# Reading a minibinder interface on a Zn-ribbon protein

The starting design is a 71-residue minibinder that rests its first helix and a β-sheet against its target, a DUF2116 family Zn-ribbon domain-containing protein from Niabella.

Target sequence: MYAENQLNMPTPPSSPKKCLFCHKPVKGRSDKKFCDDYCRNNYNNAQKGNATNLIRNVNNALRKNRQLLSGHLKEGDKNIKIQRSKLQSAGFQFKYSTNQYRTKDGRTYFFCYDFGYLLLENEWVLVVRK

Starting binder sequence: SLSEEQRRVLDRIQELNRERKYDELIRFIRRQARRGIVRILEDRRDYVIIRLGNLYIIVDRRKKILHIIQN

A model of the two together, with the target as the first chain:
């Protein structure tokens, strides 16, 4: 969904000798425009401007996530457990984070700025502050 | 989930972003792309978007923050 479904791009009028994205020489047929699908996909994403909308939406989601996490964790408390469904019904989007921290025992904390969460068993979520 | 090599790459990306070493971060990303560990989806002045395993990562150079999107 994010970047890979950009199928329509302007067709250059001629075969370039260099990749349209990375500018390295392109080997093979004279009509070859990209080194590989990697370069083609990056070029397509840049041409459509969809990345600006994606970045804005992710920024908005992260700010909302932070507000929701901070709203549950009262000043003075180190953490709180809340059901996943309560966060999800409030509009929390678990797939977005600003960073992740993996502990020695293999658990991963996900952060939305200065607030974060850890997924626990039985649909519990531990909310924490940095 | 990420392989151990992919996790090390993620850790380094996060470290370089935290240290605000964006020139070094972009060079590191490009090296990992040449090695096939990372796929660069967009490489612009203000941001870079990459694929790393099951993650999409946006390096937002204006706000100096990462955005990590997972499946």
């Amino acid at each position: 969904m994010y970047a890979e479904n950009q199928l329509n791009m302007p067709t250059p009028p001629s075969s370039p000798k260099k990749c349209l994205f990375c500018h390295k020489p392109v080997k093979g047929r004279s009509d070859k425009k990209f080194c590989d699908d990697y370069c083609r996909n990056n070029y397509n994403n840049a041409q459509k401007g969809n990345a600006t909308n994606l970045i804005r939406n992710v920024n908005n989601a992260l700010r909302k996530n932070r507000q929701l996490l901070s709203g549950h964790l009262k000043e003075g408390d180190k953490n709180i457990k809340i059901q996943r469904s309560k966060l999800q019904s409030a509009g929390f989007q678990f797939k977005y984070s600003t960073n992740q921290y993996r502990t020695k025992d293999g658990r991963t904390y996900f952060f939305c700025y200065d607030f974060g969460y850890l997924l626990l068993e039985n649909e519990w979520v531990l909310v924490v502050r940095k | 989930s990420l392989s151990e090599e992919q996790r090390r790459v993620l850790d380094r990306i996060q470290e370089l972003n935290r240290e605000r070493k964006y020139d070094e971060l972009i060079r590191f990303i490009r090296r990992q792309a040449r090695r096939g560990i990372v796929r660069i989806l967009e490489d612009r002045r203000d941001y870079v978007i990459i694929r790393l395993g099951n993650l999409y990562i946006i390096v937002d150079r204006r706000k100096k923050i990462l955005h990590i999107i997972q499946n």

On the binder's fourth strand, Ile68 and Gln70 form backbone hydrogen bonds with target Ser97 and Lys95. Binder Tyr47, Ile58, His67 and Ile69 cover a target helix from Ala51 to Leu62, while the binder's first helix lies beside target Asn99, Gln100 and Arg102.

All structures here are computed, and each outcome comes from comparing predicted interface scores, not from measurement.

## The first helix and the edges of the sheet

What do L10N and Q70W do to the starting design?

Prediction: The design is inferior by the score. Binder Asn10 gains a hydrogen bond to target Gln100, but Trp70 loses glutamine's bond to that residue and its packing on target Lys95 and Phe110. The backbone pairing survives in a shifted pose, so the cost may lie in the side-chain contacts.

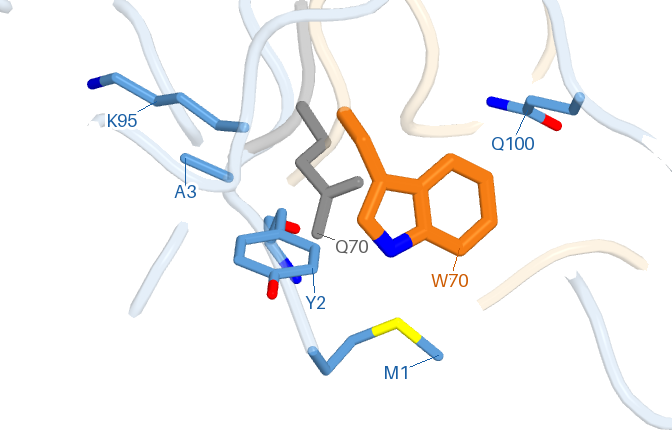
Q70W near target Lys95 and Gln100, with the old side chain gray, the new one orange and target residues blue. In every panel, a dashed line is a polar contact in that particular model; the discussion ignores those that don't recur across predictions.

How does the starting design respond to L10K and I40G?

Prediction: Predicted binding is much weaker. Binder Lys10 hydrogen-bonds to target Gln100, but the pose moves, and binder Gln14 and Ile65 lose their packing on target Asn99 and Thr98. Binder Ile40 has no stable target contact to lose, so glycine may instead loosen the first strand.

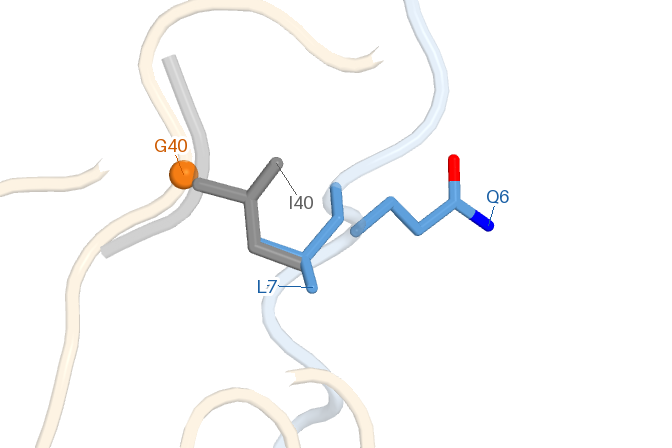
I40G beside target Gln6 and Leu7.

What follows from K63G with H67F?

Prediction: The score is about level, and the starting design remains the current lead. Binder Gly63 removes a positive charge near target Arg63, along with packing on target Asn59. Binder Phe67 trades histidine's hydrogen bond to target Asn59 for contact with target Ile55. In the shifted pose, gains and losses may cancel.

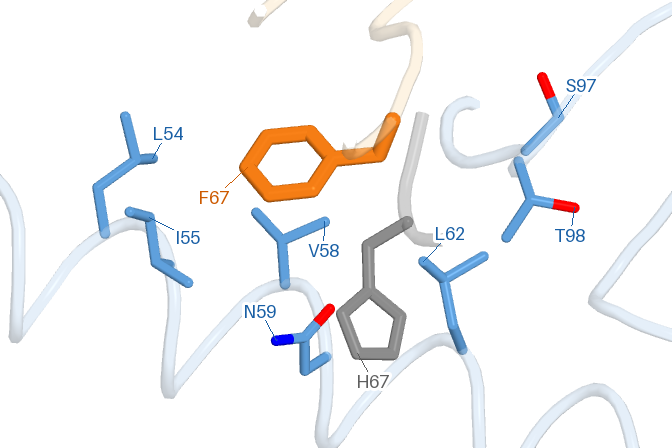
H67F among target Ile55, Val58, Asn59 and Leu62.

How do V38I and I65Q compare with the current lead?

Prediction: This design is superior by the score and becomes the current lead, carrying both mutations forward. Binder position 38 has no lasting target contact either way. Binder Ile65 packs against target Thr98 and Tyr113, whereas Gln65 only grazes target Asn59 and Tyr113. The contacts do not explain the gain.

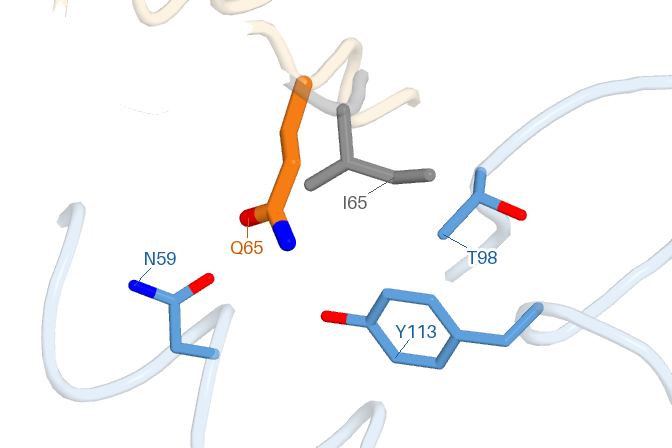
I65Q with target Asn59, Thr98 and Tyr113.

## In and around the paired strands

What is the effect of Q14H with N71L?

Prediction: Modelled binding weakens greatly. Binder His14 lies against target Asn99 and Gln100 but lacks glutamine's hydrogen bond to the Gln100 backbone. Binder position 71 goes from skimming target Glu4 to packing on target Phe21, and binder Ile68 loses its packing. These losses along the target strand may outweigh the new contacts, including a salt bridge from binder Asp11 to target Arg102.

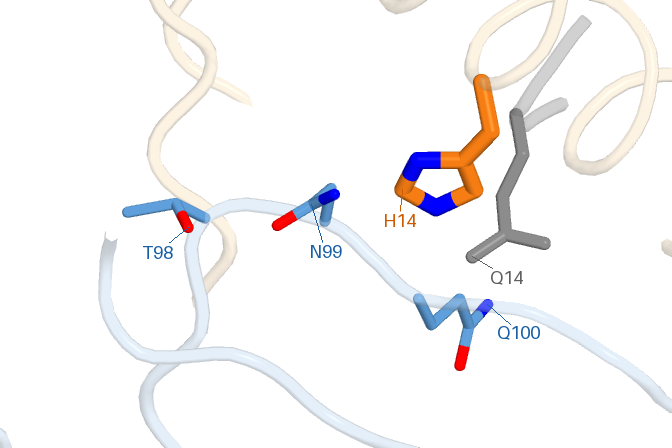
Q14H beside target Thr98, Asn99 and Gln100.

How does a design with I58E and I68L fare?

Prediction: It is far inferior by the score, and its placement is too uncertain to read contacts from. In the current lead, binder Ile58 covers target Leu54 and Ile55, and binder Ile68 sits on the target strand. Burying a charged glutamate is plausibly costly, though leucine's different branching may also matter.

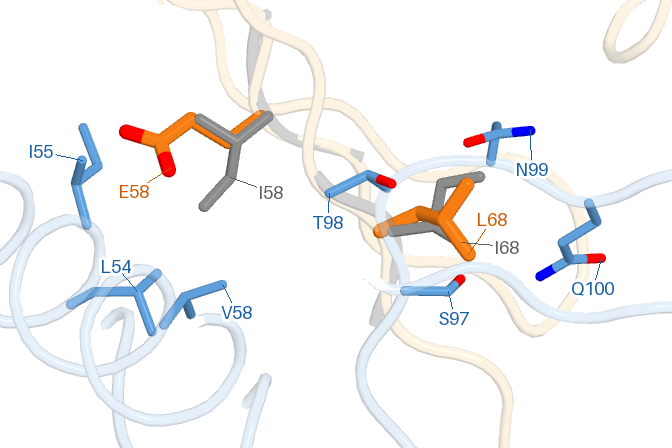
I58E and I68L laid onto the earlier pose, near target Leu54, Ile55, Ser97 and Asn99.

## Target Gln100 and the target's N-terminal end

What happens with L10M and L41V?

Prediction: Predicted binding is weaker. Binder Leu10 and Leu41 only brush target Gln100 and Leu7, respectively, and neither replacement holds a contact. Such faint changes explain little of the decline.

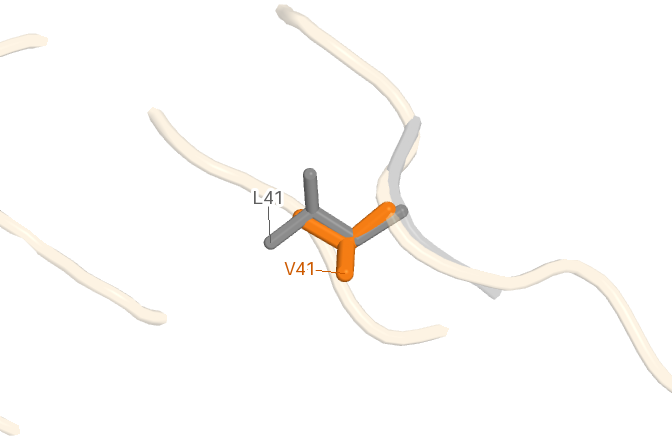
L41V, with no target residue close enough to be drawn.

Where do L10F and Y56L leave the design?

Prediction: Predicted binding is stronger, and both mutations join the current lead. Binder Phe10 packs against target Gln100, which leucine hardly reaches. Binder Leu56 gives up tyrosine's hydrogen bond to target Glu4 but still rests on it, and binder Ile58 gains contact with target Val58. The phenyl ring may offer target Gln100 a broader surface, although neither mutation is tested alone.

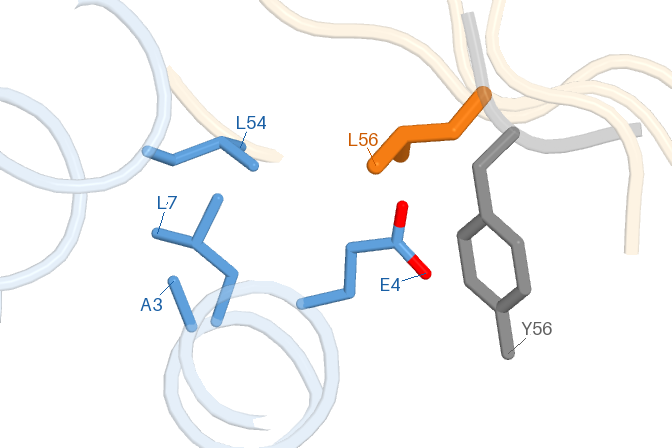
Y56L among target Ala3, Glu4, Leu7 and Leu54.

## The target's helix and strand

What do D11Q and I69S do together?

Prediction: The score marks this design as far inferior. Binder position 11 has no steady partner before or after. Binder Ile69 fits against target Val58, Lys95 and Tyr96, while Ser69 keeps only the tyrosine. A small polar side chain probably leaves this junction of helix and strand underfilled.

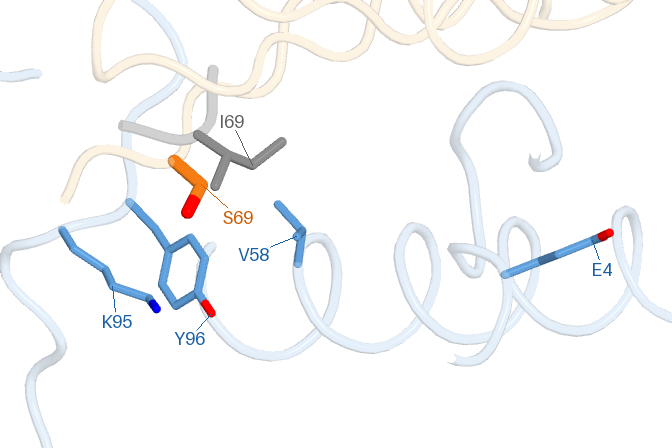
I69S with target Val58, Lys95 and Tyr96.

How does the current lead take Q14D and L56Q?

Prediction: Binding is expected to be much weaker. Binder Asp14 is shorter than glutamine, has no side-chain donor and loses the hydrogen bond to the target Gln100 backbone. Binder Gln56 leaves target Glu4, and binder Gln70 also loses its bond to target Gln100. Either mutation could contribute.

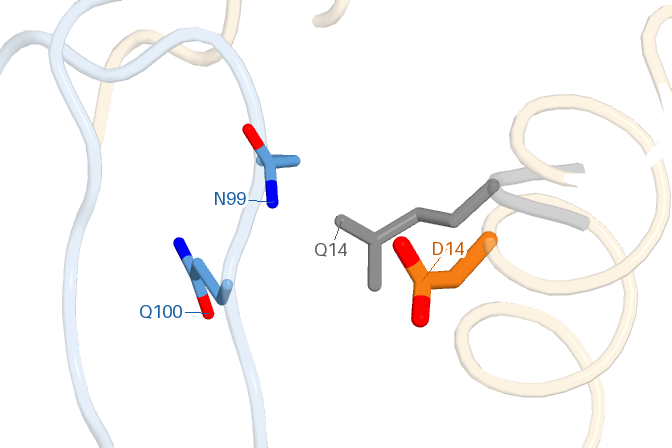
Q14D beside target Asn99 and Gln100.

What comes of I58M with Q70L?

Prediction: The result is far inferior by the score. Where binder Ile58 spans target Leu54, Ile55 and Val58, methionine meets only Ile55. Binder Leu70 keeps the backbone pairing and leans on target Lys95, but loses the hydrogen bond to target Gln100 and contact with target Phe110. Both patches appear to fit less well.

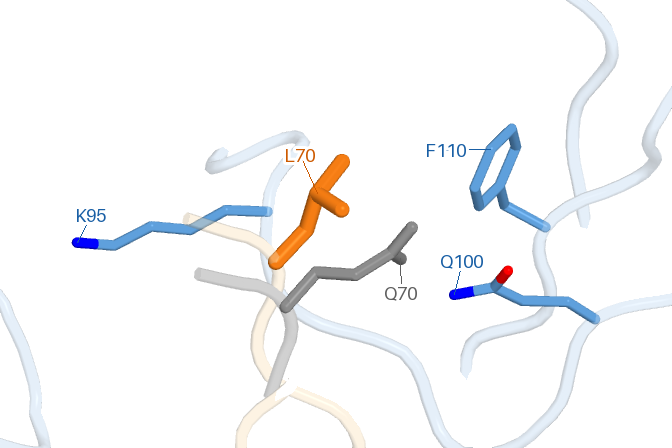
Q70L near target Lys95, Gln100 and Phe110.

What changes with H67Y and I69Y?

Prediction: Predicted binding is essentially unchanged, so the current lead stays. Binder Tyr67 exchanges the hydrogen bond to target Asn59 for packing on target Ile55. Binder Tyr69 leaves target Val58 but reaches target Tyr38 and hydrogen-bonds to target Asp36. The pose shifts and packing is lost elsewhere, perhaps offsetting these additions.

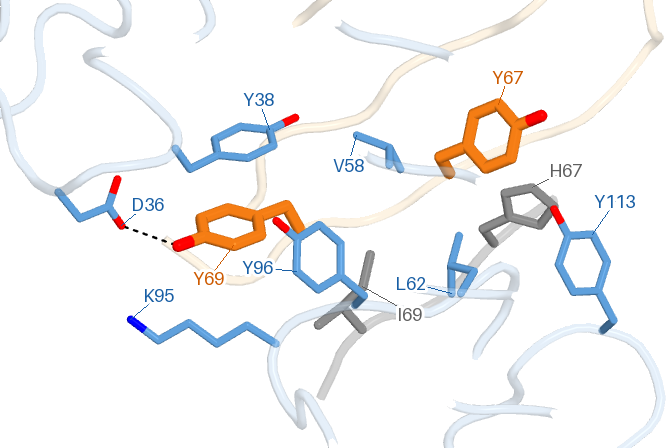
H67Y and I69Y with target Asp36, Tyr38, Val58, Leu62 and Tyr96.

How do F10L and R51E affect the design?

Prediction: They make it inferior by the score. Binder Leu10 again only grazes target Gln100, and Glu51 loses arginine's faint contact with target Asn8. The hydrogen bond from binder Gln70 to target Gln100 also disappears. This fits a useful role for binder Phe10, though the accompanying charge reversal may share the cost.

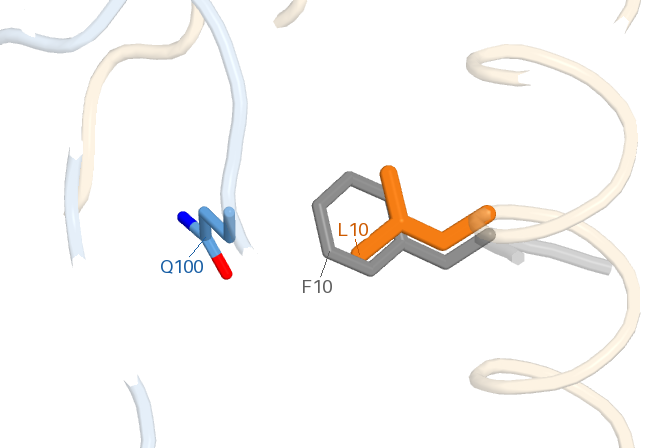
F10L beside target Gln100.

What is the outcome of I68S with Q70F?

Prediction: Computed binding is far weaker. Both binder positions lose their backbone hydrogen bonds, and binder Ile69 pairs with target Ser97 instead. Binder Phe70 now faces target Leu54, Val58 and Tyr96, while Ser68 makes only glancing contacts. The strand appears to have slipped out of its original register.

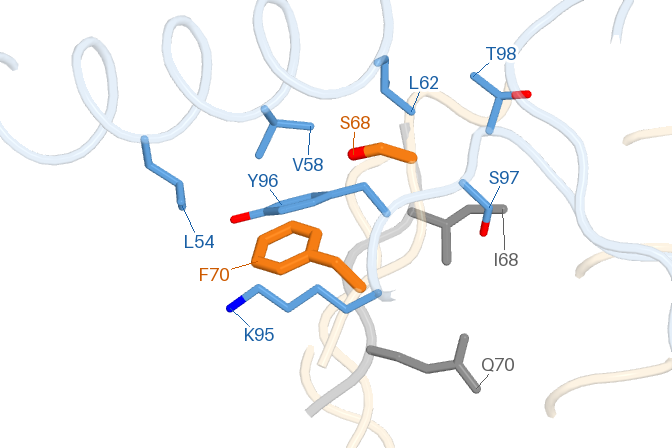
I68S and Q70F among target Leu54, Val58, Tyr96 and Ser97.

## The rim and the fourth strand

How does D11Y paired with K63H perform?

Prediction: It scores about the same as the current lead and is not kept. Binder Tyr11 gains packing on target Arg102, His63 drops a slight contact with target Asn59, and binder Ile58 loses target Val58. An added contact at the rim need not bring a net gain.

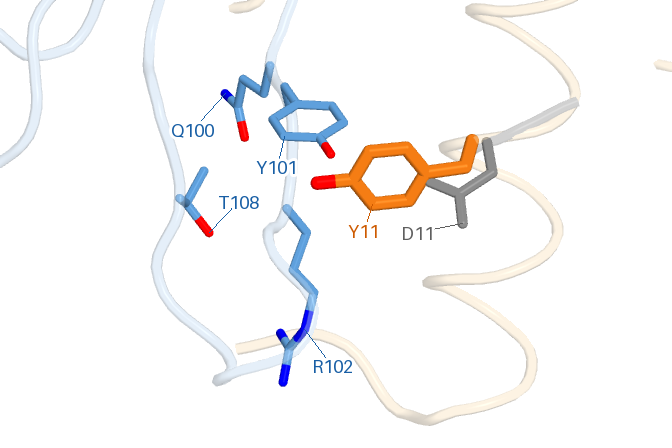
D11Y near target Gln100, Tyr101, Arg102 and Thr108.

What results from Q14S and R44Y?

Prediction: Predicted binding weakens. Binder Tyr44 rests on target Lys48 just as arginine does, but Ser14 loses the hydrogen bond to the target Gln100 backbone. Serine can donate such a bond, yet is probably too short here.

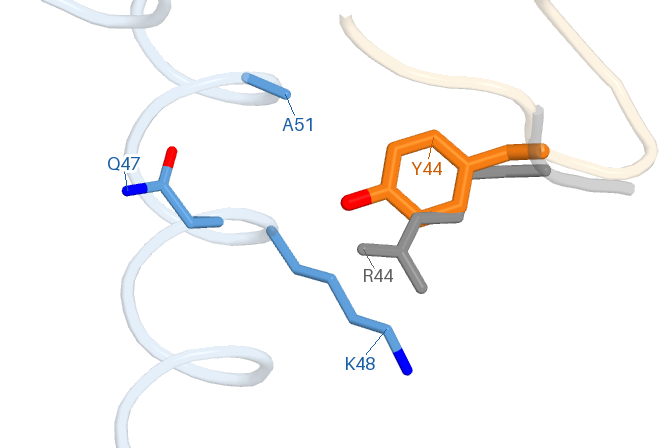
R44Y with target Gln47, Lys48 and Ala51.

How does the design with R7I and I68A rank?

Prediction: By the score, it is far inferior. Binder Ile7 keeps contact with target Arg102 while removing a like charge. Binder Ala68 retains its backbone bond to target Ser97 but loses packing on target Asn99, and binder Gln70 loses its bond to target Gln100. Backbone pairing seems to need side-chain support.

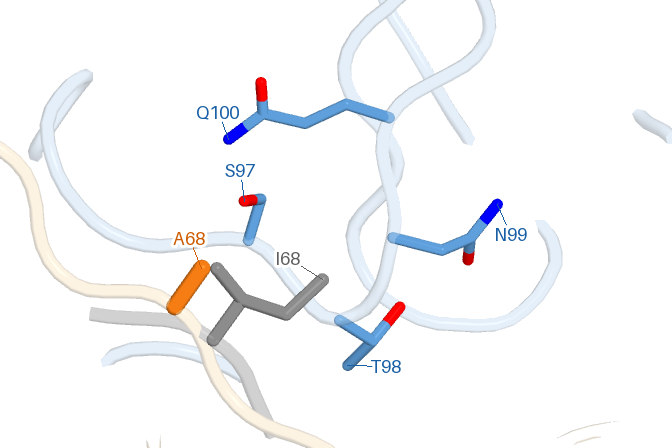
I68A along target Ser97, Thr98, Asn99 and Gln100.

What do K63Q and Q70F bring?

Prediction: Predicted binding is much weaker. Binder position 63 skims target Asn59 either way. Binder Phe70 keeps the backbone pairing and packs against target Phe94, Lys95 and Phe110, but cannot hydrogen-bond to target Gln100. Every replacement of binder Gln70 loses that bond, suggesting that extra packing is no substitute.

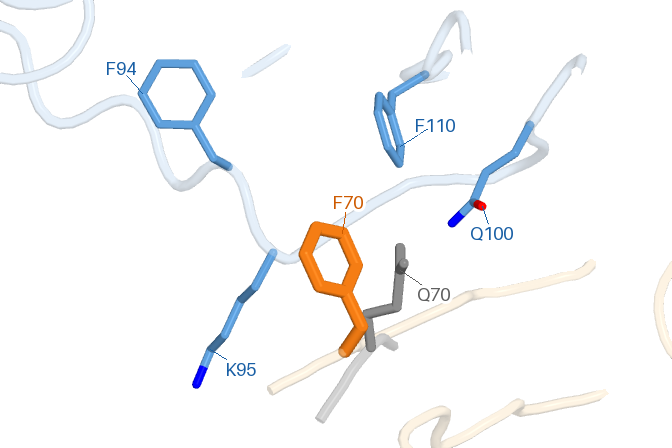
Q70F among target Phe94, Lys95, Gln100 and Phe110.

What difference do L41M and L56I make?

Prediction: The score hardly moves, and the current lead stands. Binder position 41 goes from brushing target Asn8 to packing on target Leu7, while binder position 56 switches from target Glu4 to Ala3. This edge seems to tolerate some exchange of aliphatic side chains.

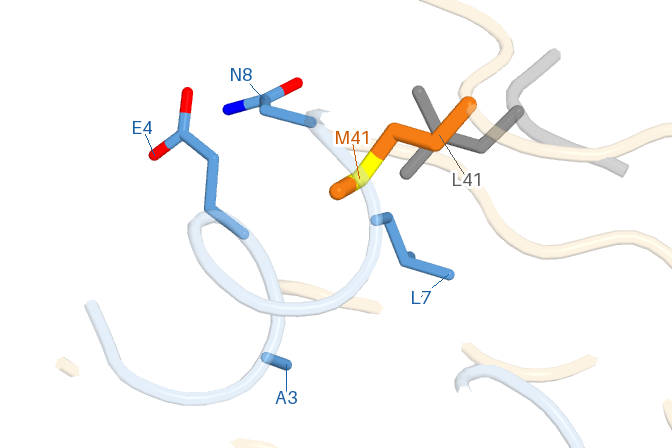
L41M near target Ala3, Glu4, Leu7 and Asn8.

## The whole interface

The best design overall carries L10F, V38I, Y56L and I65Q. It is far superior to the start by the score, and its interface is predicted with confidence.

Final binder sequence: SLSEEQRRVFDRIQELNRERKYDELIRFIRRQARRGIIRILEDRRDYVIIRLGNLLIIVDRRKKQLHIIQN

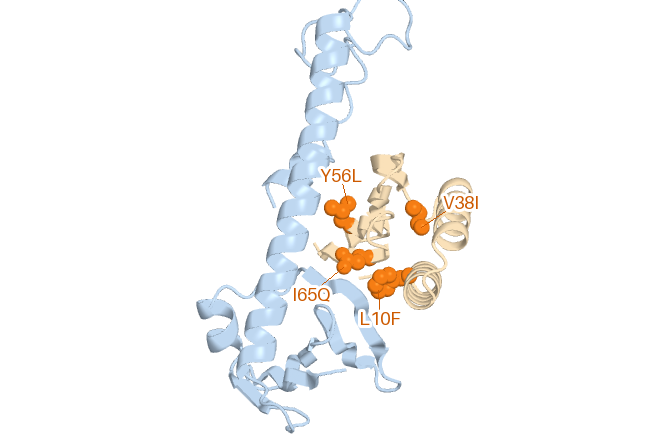
The final complex, with the target pale blue, the binder pale orange and side chains that differ from the start as orange spheres.

Because the mutations come in pairs, preferences at single positions are inferences. The predictions favor a binder strand paired with target Lys95 and Ser97, with isoleucine at 68 to pack on target Asn99 and glutamine at 70 to hydrogen-bond to target Gln100. From the binder's helix, they favor a long donor, Gln14, and an aromatic ring, Phe10, both meeting target Gln100. Against the target helix they favor branched, hydrophobic Ile58 and a substantial side chain at binder position 69, with leucine or isoleucine at 56 near the target's N-terminus. Binder position 67 accepts several rings, and 63 appears permissive.

The predictions disfavor small side chains at binder positions 14, 68 and 69, glutamate or methionine at 58, and hydrophobic replacements for Gln70.